# A minibinder against a Cellvibrionales thioesterase family protein

The starting design is a 63-residue minibinder that pairs one of its strands with a strand of the target, a thioesterase family protein from Cellvibrionales.

Target sequence: MYSCTIRPRFNETDALGHISNTVLPSWFESARAPLFEDIIPSWTIANWPIILAHFEVDFLQQIFLGADVTITTQIQKVGNASFTVYHEAFQSNKKVAAGNAVLVFFDFKTQKTTAIPDDIRAILESNLG

Starting binder: RARIVDLNAGPRLVRTPEGNERLVEEPGFSPVEDPSVLIDAVFDPKDYKITKLSKNVYLIEER

The two are predicted to dock like this:
Amino acid sequence: MYSCTIRPRFNETDALGHISNTVLPSWFESARAPLFEDIIPSWTIANWPIILAHFEVDFLQQIFLGADVTITTQIQKVGNASFTVYHEAFQSNKKVAAGNAVLVFFDFKTQKTTAIPDDIRAILESNLG
Amino acid sequence: RARIVDLNAGPRLVRTPEGNERLVEEPGFSPVEDPSVLIDAVFDPKDYKITKLSKNVYLIEER
């Protein structure tokens, strides 16, 4: 299980002073960084082999400025070319959001999905939640 | 459970049975030339019955 802490910013608030739901996909994207450091430690933008092909985010509670948000990340499923991550977001010990993302290994030269390489698959499977 | 996936549609908000909002984004906005190549990777055929209804529209049913 991976974890990160996000400090909500004033420019992320809506007109009513609550954190806008539209920031959650970006927060979950940031939360995936430790996982990507483990599976692709020498990546470059030119060689990035993974696309985000699907996501869902459930908005469970209002999120407020002034307290940190902790996001957990775990592997929910490992397929042939794809894997699914599961995220939960907590503020002040309340689950405020949850979601998942389907990430797909992809070759941009051939425009085709590719099987997860065996070494990466082993890391993903060892982290199944 | 069944749903329609339209590769030309944008992200959508739906309501969960519990009354919460859910944001859903499908493969159509992926940064690929033809997002239809992603359907089997996103919806594993072992878990889903996939029926192509038209060029960009799929019926996805849980098995």
């Amino acid at each position: 299980m991976y974890s990160c802490t996000i400090r909500p910013r004033f420019n992320e608030t809506d007109a009513l002073g609550h954190i806008s739901n539209t920031v959650l996909p970006s927060w979950f994207e940031s939360a995936r960084a430790p996982l990507f450091e483990d599976i692709i430690p020498s990546w470059t933008i030119a060689n990035w082999p993974i696309i985000l092909a699907h996501f869902e985010v459930d908005f469970l509670q209002q999120i407020f400025l002034g307290a940190d948000v902790t996001i957990t990340t775990q592997i929910q499923k490992v397929g042939n070319a794809s894997f699914t991550v599961y995220h939960e977001a907590f503020q002040s010990n309340k689950k405020v959001a949850a979601g998942n993302a389907v990430l797909v290994f992809f070759d941009f030269k051939t425009q085709k999905t590719t099987a997860i390489p065996d070494d990466i698959r082993a890391i993903l499977e060892s982290n199944l939640g | 459970r069944a749903r329609i996936v339209d590769l030309n549609a944008g992200p959508r908000l739906v309501r969960t049975p519990e009354g919460n909002e859910r944001l859903v984004e499908e493969p159509g906005f992926s940064p690929v030339e033809d997002p239809s190549v992603l359907i089997d990777a996103v919806f594993d055929p072992k878990d889903y019955k996939i029926t192509k209804l038209s060029k960009n529209v799929y019926l996805i049913e849980e098995r």

The binder's third strand makes backbone hydrogen bonds with target Phe55, Val57 and Phe59. Its two helices and the loop between them cover a hydrophobic patch that includes target Ile51, Val104 and Phe106, while salt bridges reach target Glu56, Asp58 and Lys77. All structures and outcomes here are computed, not measured experimentally. Residues belong to the binder unless marked as the target's.

## The paired strand and its surroundings

The combination of p.Arg22His and p.Glu33Asp would impair recognition of the target. True? Not true; predicted recognition stays steady. On the paired strand, His22 replaces a salt bridge to target Asp58 with hydrogen bonds to target Glu56 and Asp58, perhaps an even trade. In the loop, Asp33 keeps the backbone hydrogen bond and packing with target Gln111. The starting design remains the current lead.

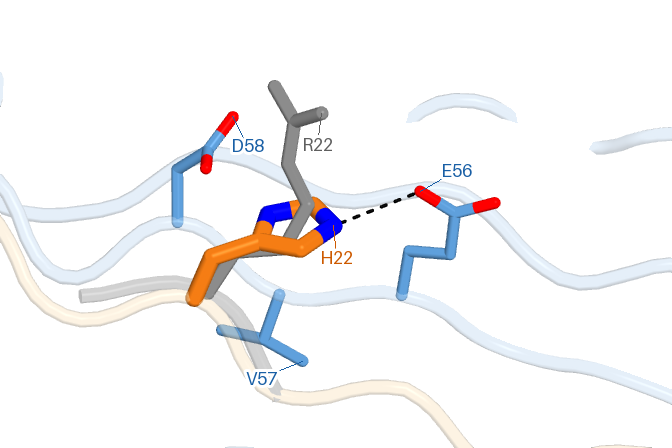
The p.Arg22His mutation beside target Glu56 and Asp58, with the old side chain gray, the new one orange and target residues blue. Dashes in these pictures mark polar contacts in a single prediction; the text follows the consensus of the predictions, so the two can differ.

How is binding affected by p.Asn20Leu with p.Glu26Tyr? Negatively, in the prediction. Leu20 rests against target Leu60 as asparagine does, and Tyr26, just beyond the strand, exchanges a hydrogen bond with target His54 for packing. Leu13 and Leu23 gain contacts, but Ser30 and Pro31 release target Leu52 and Ile51, which may outweigh those gains.

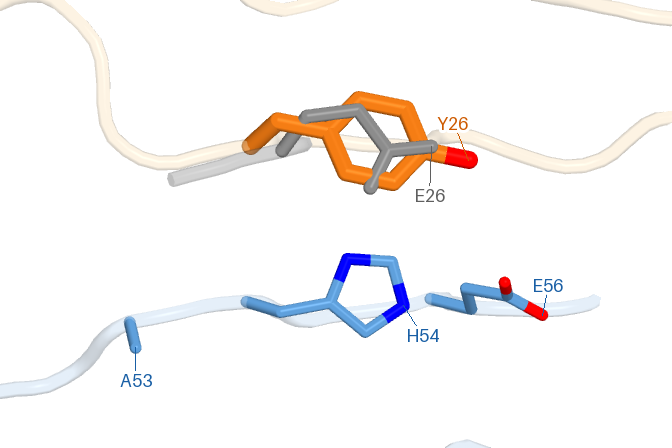
The p.Glu26Tyr mutation near target Ala53, His54 and Glu56.

Do p.Arg3Thr and p.Ala41Asn strengthen the binder's hold? No, predicted binding gets weaker. Thr3, on the first strand, cannot keep arginine's salt bridge to target Glu56. In the second helix, Asn41 still meets target Ser82 and Val104, while Ser30 loses its hydrogen bond to target Leu52. The lost polar contacts are plausible causes, though neither mutation is tested alone.

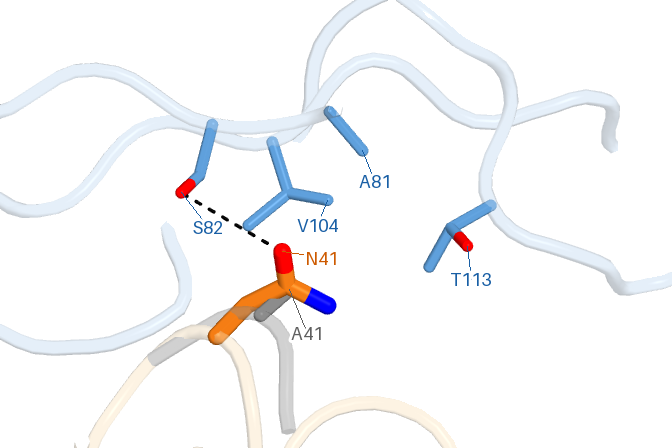
The p.Ala41Asn mutation among target Ser82, Val104 and Thr113.

Is the mutant carrying p.Asn20Arg and p.Glu26Tyr a stronger binder? No, it is predicted to bind about as well. Arg20 stays against target Leu60, and Tyr26 lies on target His54. Pro27 gains contact with target Leu52 and Phe55, possibly offsetting the contacts that Ser30 and Pro31 again lose.

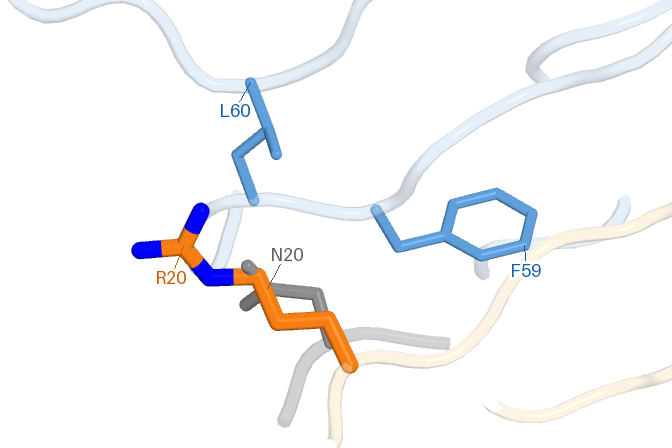
The p.Asn20Arg mutation beside target Phe59 and Leu60.

What is the predicted binding consequence of p.Leu13Phe? None. On the second strand, Leu13 only grazes target Phe59, whereas the larger phenylalanine settles against it. Extra hydrophobic contact here apparently adds little.

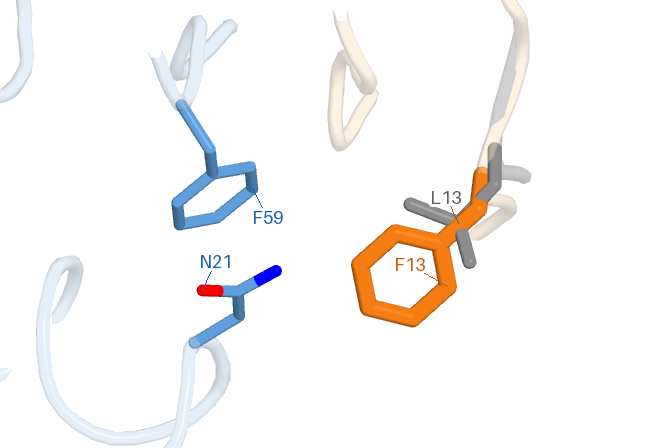
The p.Leu13Phe mutation near target Asn21 and Phe59.

On its own, p.Asn20Arg would impair recognition. True? True, modelled recognition is impaired. Both side chains touch target Leu60, so the contacts do not explain the decline. Since the same mutation is neutral alongside p.Glu26Tyr, tyrosine may be compensating in that pair.

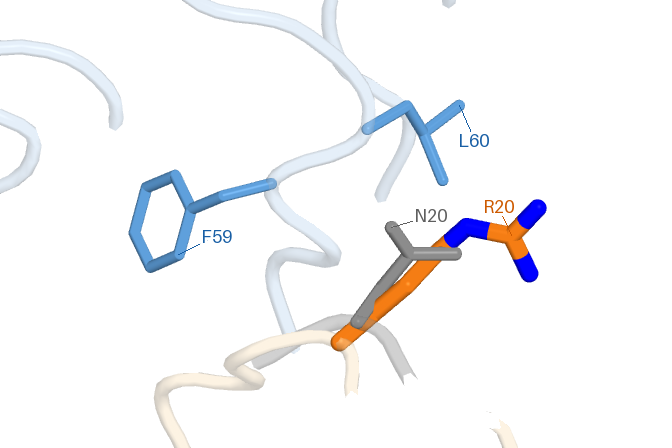
The p.Asn20Arg mutation with target Phe59 and Leu60.

How is binding affected by p.Glu25Gly with p.Glu26Tyr? Positively, by prediction, and this mutant becomes the current lead. Gly25 gives up packing against target Phe55 but keeps their backbone pairing, and Tyr26 lies on target His54. Pro11 now reaches target Phe55, and Pro27 meets target Leu52 and Phe55, although Ser30, Pro31 and Asp47 lose contacts. Removing the glutamate side chain at 25 may let the prolines close around the target's aromatic ring, but the credit belongs to the pair of mutations.

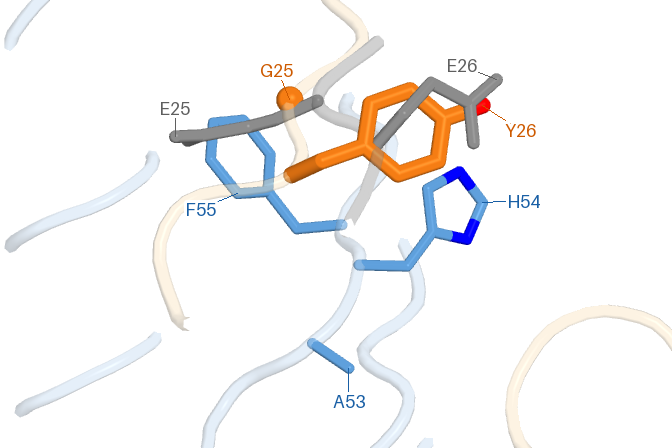
The p.Glu25Gly and p.Glu26Tyr mutations beside target Ala53, His54 and Phe55.

## The first helix and its flanking segments

Does p.Tyr26Trp tighten the current lead's hold? No, predicted binding stays roughly where it is. Either ring lies against target His54, suggesting that tyrosine already supplies enough surface. Elsewhere, Val42 gains contact with target Val102, and Arg3 loses its salt bridge.

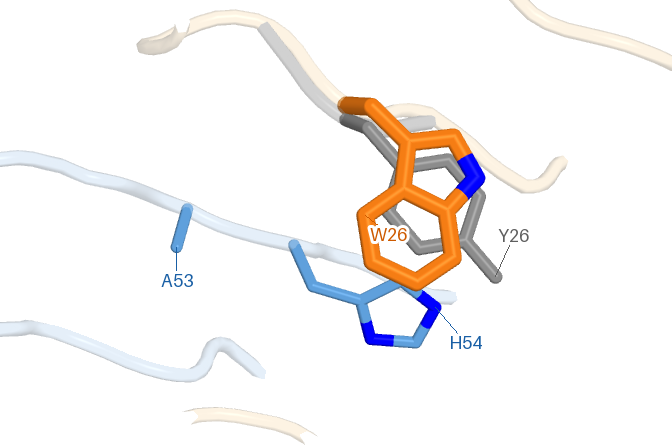
The p.Tyr26Trp mutation beside target Ala53 and His54.

Is the p.Gly28Phe mutant a stronger binder? No, it is predicted to be weaker. In the first helix, Gly28 makes a backbone hydrogen bond with target Leu52. Phe28 finds no lasting contact, and Phe29 leaves target Ala53. This close backbone approach probably leaves no room for a bulky side chain.

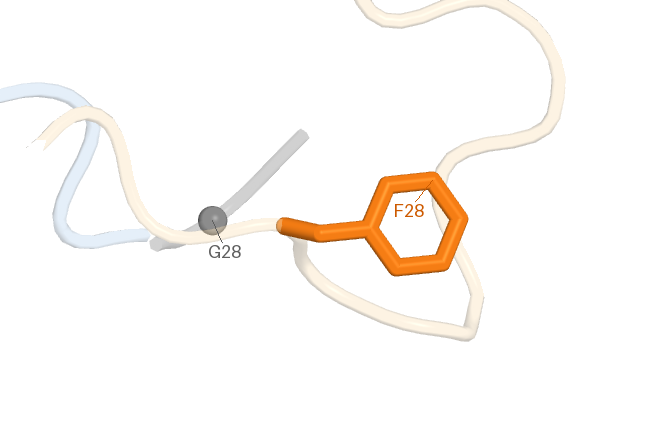
The p.Gly28Phe mutation, with the old binder overlaid on the new pose.

What verdict describes the predicted effect of p.Pro27Val on binding? Decline. Valine keeps contact with target Leu52 and adds packing and a backbone hydrogen bond with target Ala53, but gives up target Phe55. Gly28 also loses its hydrogen bond, and Phe29 its packing. Proline's rigid ring may hold these neighbours in position.

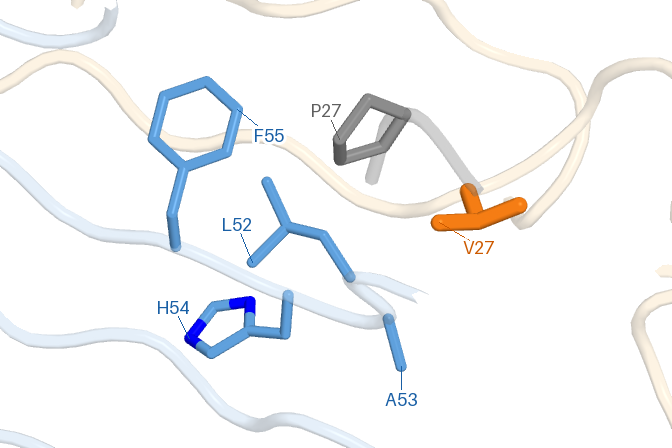
The p.Pro27Val mutation along target Leu52, Ala53, His54 and Phe55.

Together, p.Val32Leu and p.Glu33Ser would impair recognition. True? Not true; computed recognition holds steady. In the loop, Leu32 preserves the hydrophobic contact with target Phe106, while Ser33 only brushes target Gln111. Pro31 loses its contacts and Val37 gains one with target Phe106. The hydrogen bonds to target Gln111 seem dispensable in this setting.

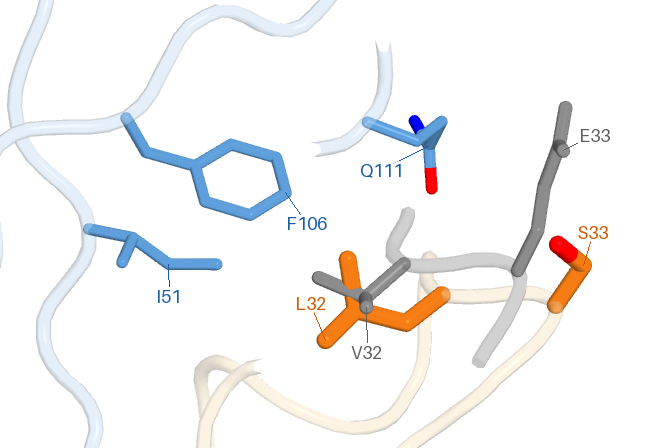
The p.Val32Leu and p.Glu33Ser mutations near target Ile51, Phe106 and Gln111.

How do p.Leu23Phe and p.Phe29Ser affect binding? Negatively, as modelled. Phe23 keeps the strand pairing with target Val57 but trades contact with target Phe55 for target Thr22. Small, polar Ser29 fails to replace phenylalanine against target Ala53, and Pro27 and Gly28 both release target Leu52. Either mutation could be unsettling the first helix.

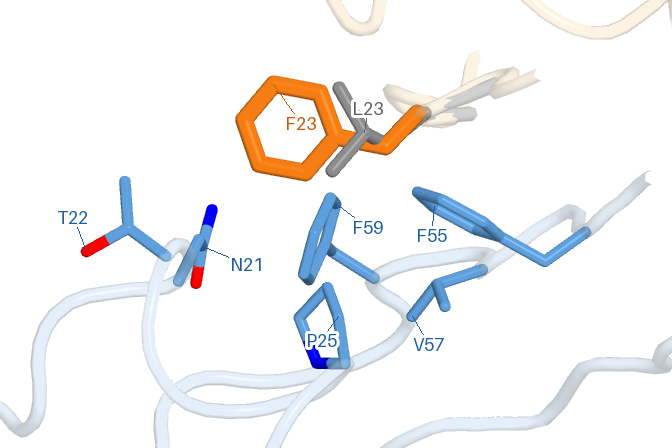
The p.Leu23Phe mutation among target Thr22, Pro25, Phe55, Val57 and Phe59.

Do p.Tyr26Asp and p.Val32Tyr strengthen the hold on the target? No, binding is expected to weaken. Asp26 hydrogen-bonds to target His54 in place of aromatic packing, and Tyr32 meets target Ile51 instead of target Phe106. Pro27 and Gly28 lose their contacts too, again suggesting a displaced helix.

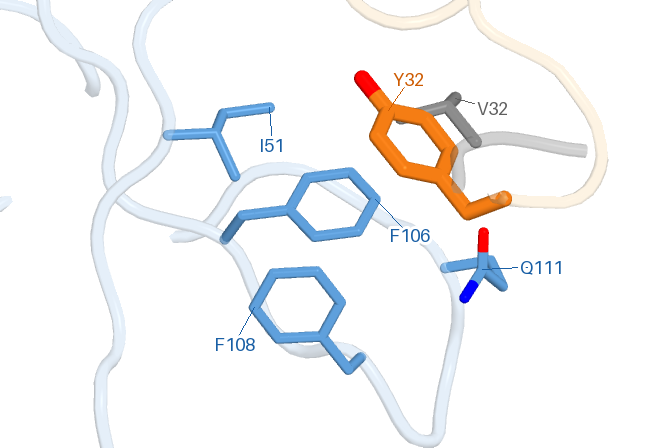
The p.Val32Tyr mutation near target Ile51, Phe106, Phe108 and Gln111.

Is the mutant with p.Asn20Asp and p.Val32Tyr a stronger binder? No, it is computed to be weaker. Asp20 still touches target Leu60, but Tyr32 has no stable partner, Pro31 leaves target Phe108, and backbone hydrogen bonds to target Gln111 disappear. Both Tyr32 mutants lose valine's contact with target Phe106, so the ring may be too large, though neither isolates it.

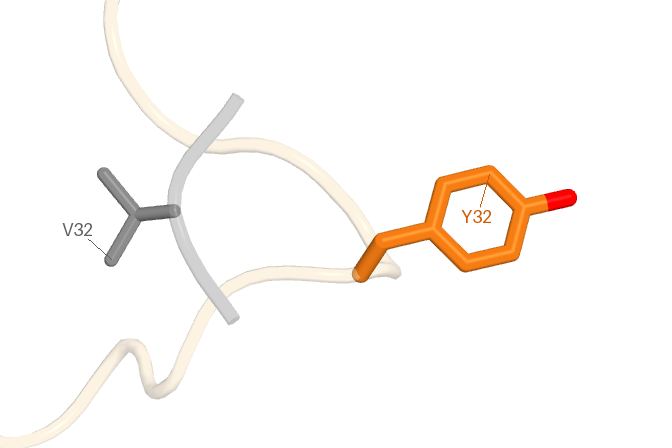
The p.Val32Tyr mutation, with the old binder superimposed on the new pose.

## Around target Ile51 and Leu60

What does p.Pro31Leu mean for predicted binding? Improvement. At the end of the first helix, proline touches target Phe108 and makes a backbone hydrogen bond to target Gln111. Leucine gives up that bond but spans target Ile51 and Phe108, while Val37 gains contact with target Phe106. The longer nonpolar side chain probably covers this patch better, and the mutant becomes the current lead.

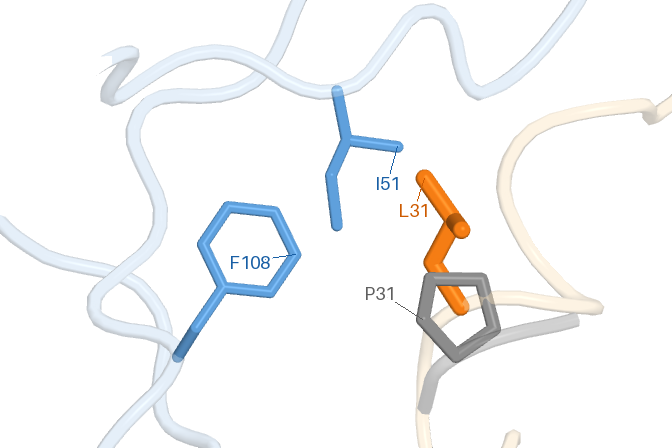
The p.Pro31Leu mutation beside target Ile51 and Phe108.

Adding p.Asn20Leu would impair recognition. True? Not true; predicted recognition is about the same, and the mutation is not carried forward. Leucine meets target Leu60 just as asparagine does, and Leu13 gains contact with target Phe59. A more hydrophobic residue at 20 appears to offer no advantage.

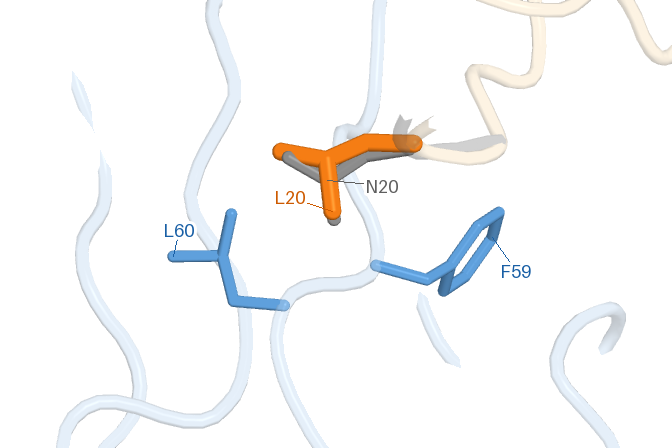
The p.Asn20Leu mutation beside target Phe59 and Leu60.

## The interface as a whole

The best design carries p.Glu25Gly, p.Glu26Tyr and p.Pro31Leu. It is predicted to bind far better than the starting design, and its interface is modelled with confidence.

Final binder: RARIVDLNAGPRLVRTPEGNERLVGYPGFSLVEDPSVLIDAVFDPKDYKITKLSKNVYLIEER

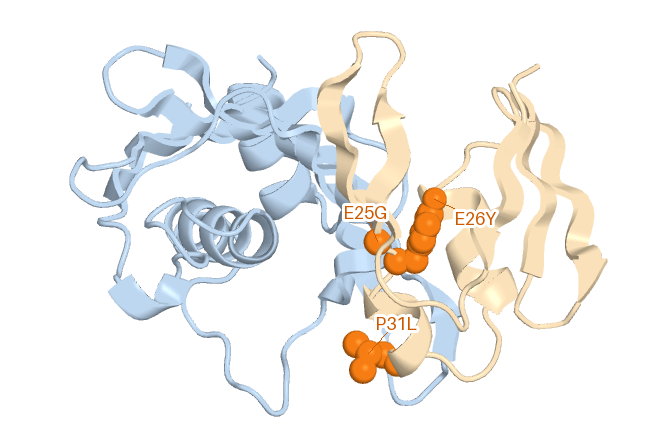
The final complex, with the target pale blue, the binder pale orange and side chains that differ from the start as orange spheres.

The predictions favor a binder that pairs its backbone at positions 21, 23 and 25 with the target's strand, then fits closely over the adjoining hydrophobic surface. They favor glycine at 25 together with an aromatic residue at 26 against target His54, followed by proline at 27 and glycine at 28 near target Leu52. Leu23 and Phe29 supply nonpolar packing on either side. Aliphatic side chains suit the patch beyond: leucine at 31 for target Ile51 and Phe108, and valine or leucine at 32 for target Phe106, supported by the second helix. Arg3, Arg22 and Asp44 provide salt bridges, although histidine appears tolerated at 22.

The predictions argue against bulk at 28, valine at 27 and arginine alone at 20. Less certainly, because these come from paired mutations, they discourage tyrosine at 32, small polar residues at 26 or 29, and removing the charge at 3. Extra hydrophobic bulk at 13 or 20 brings no predicted gain, whereas every mutant that breaks the backbone hydrogen bond between Gly28 and target Leu52 is predicted to bind more weakly.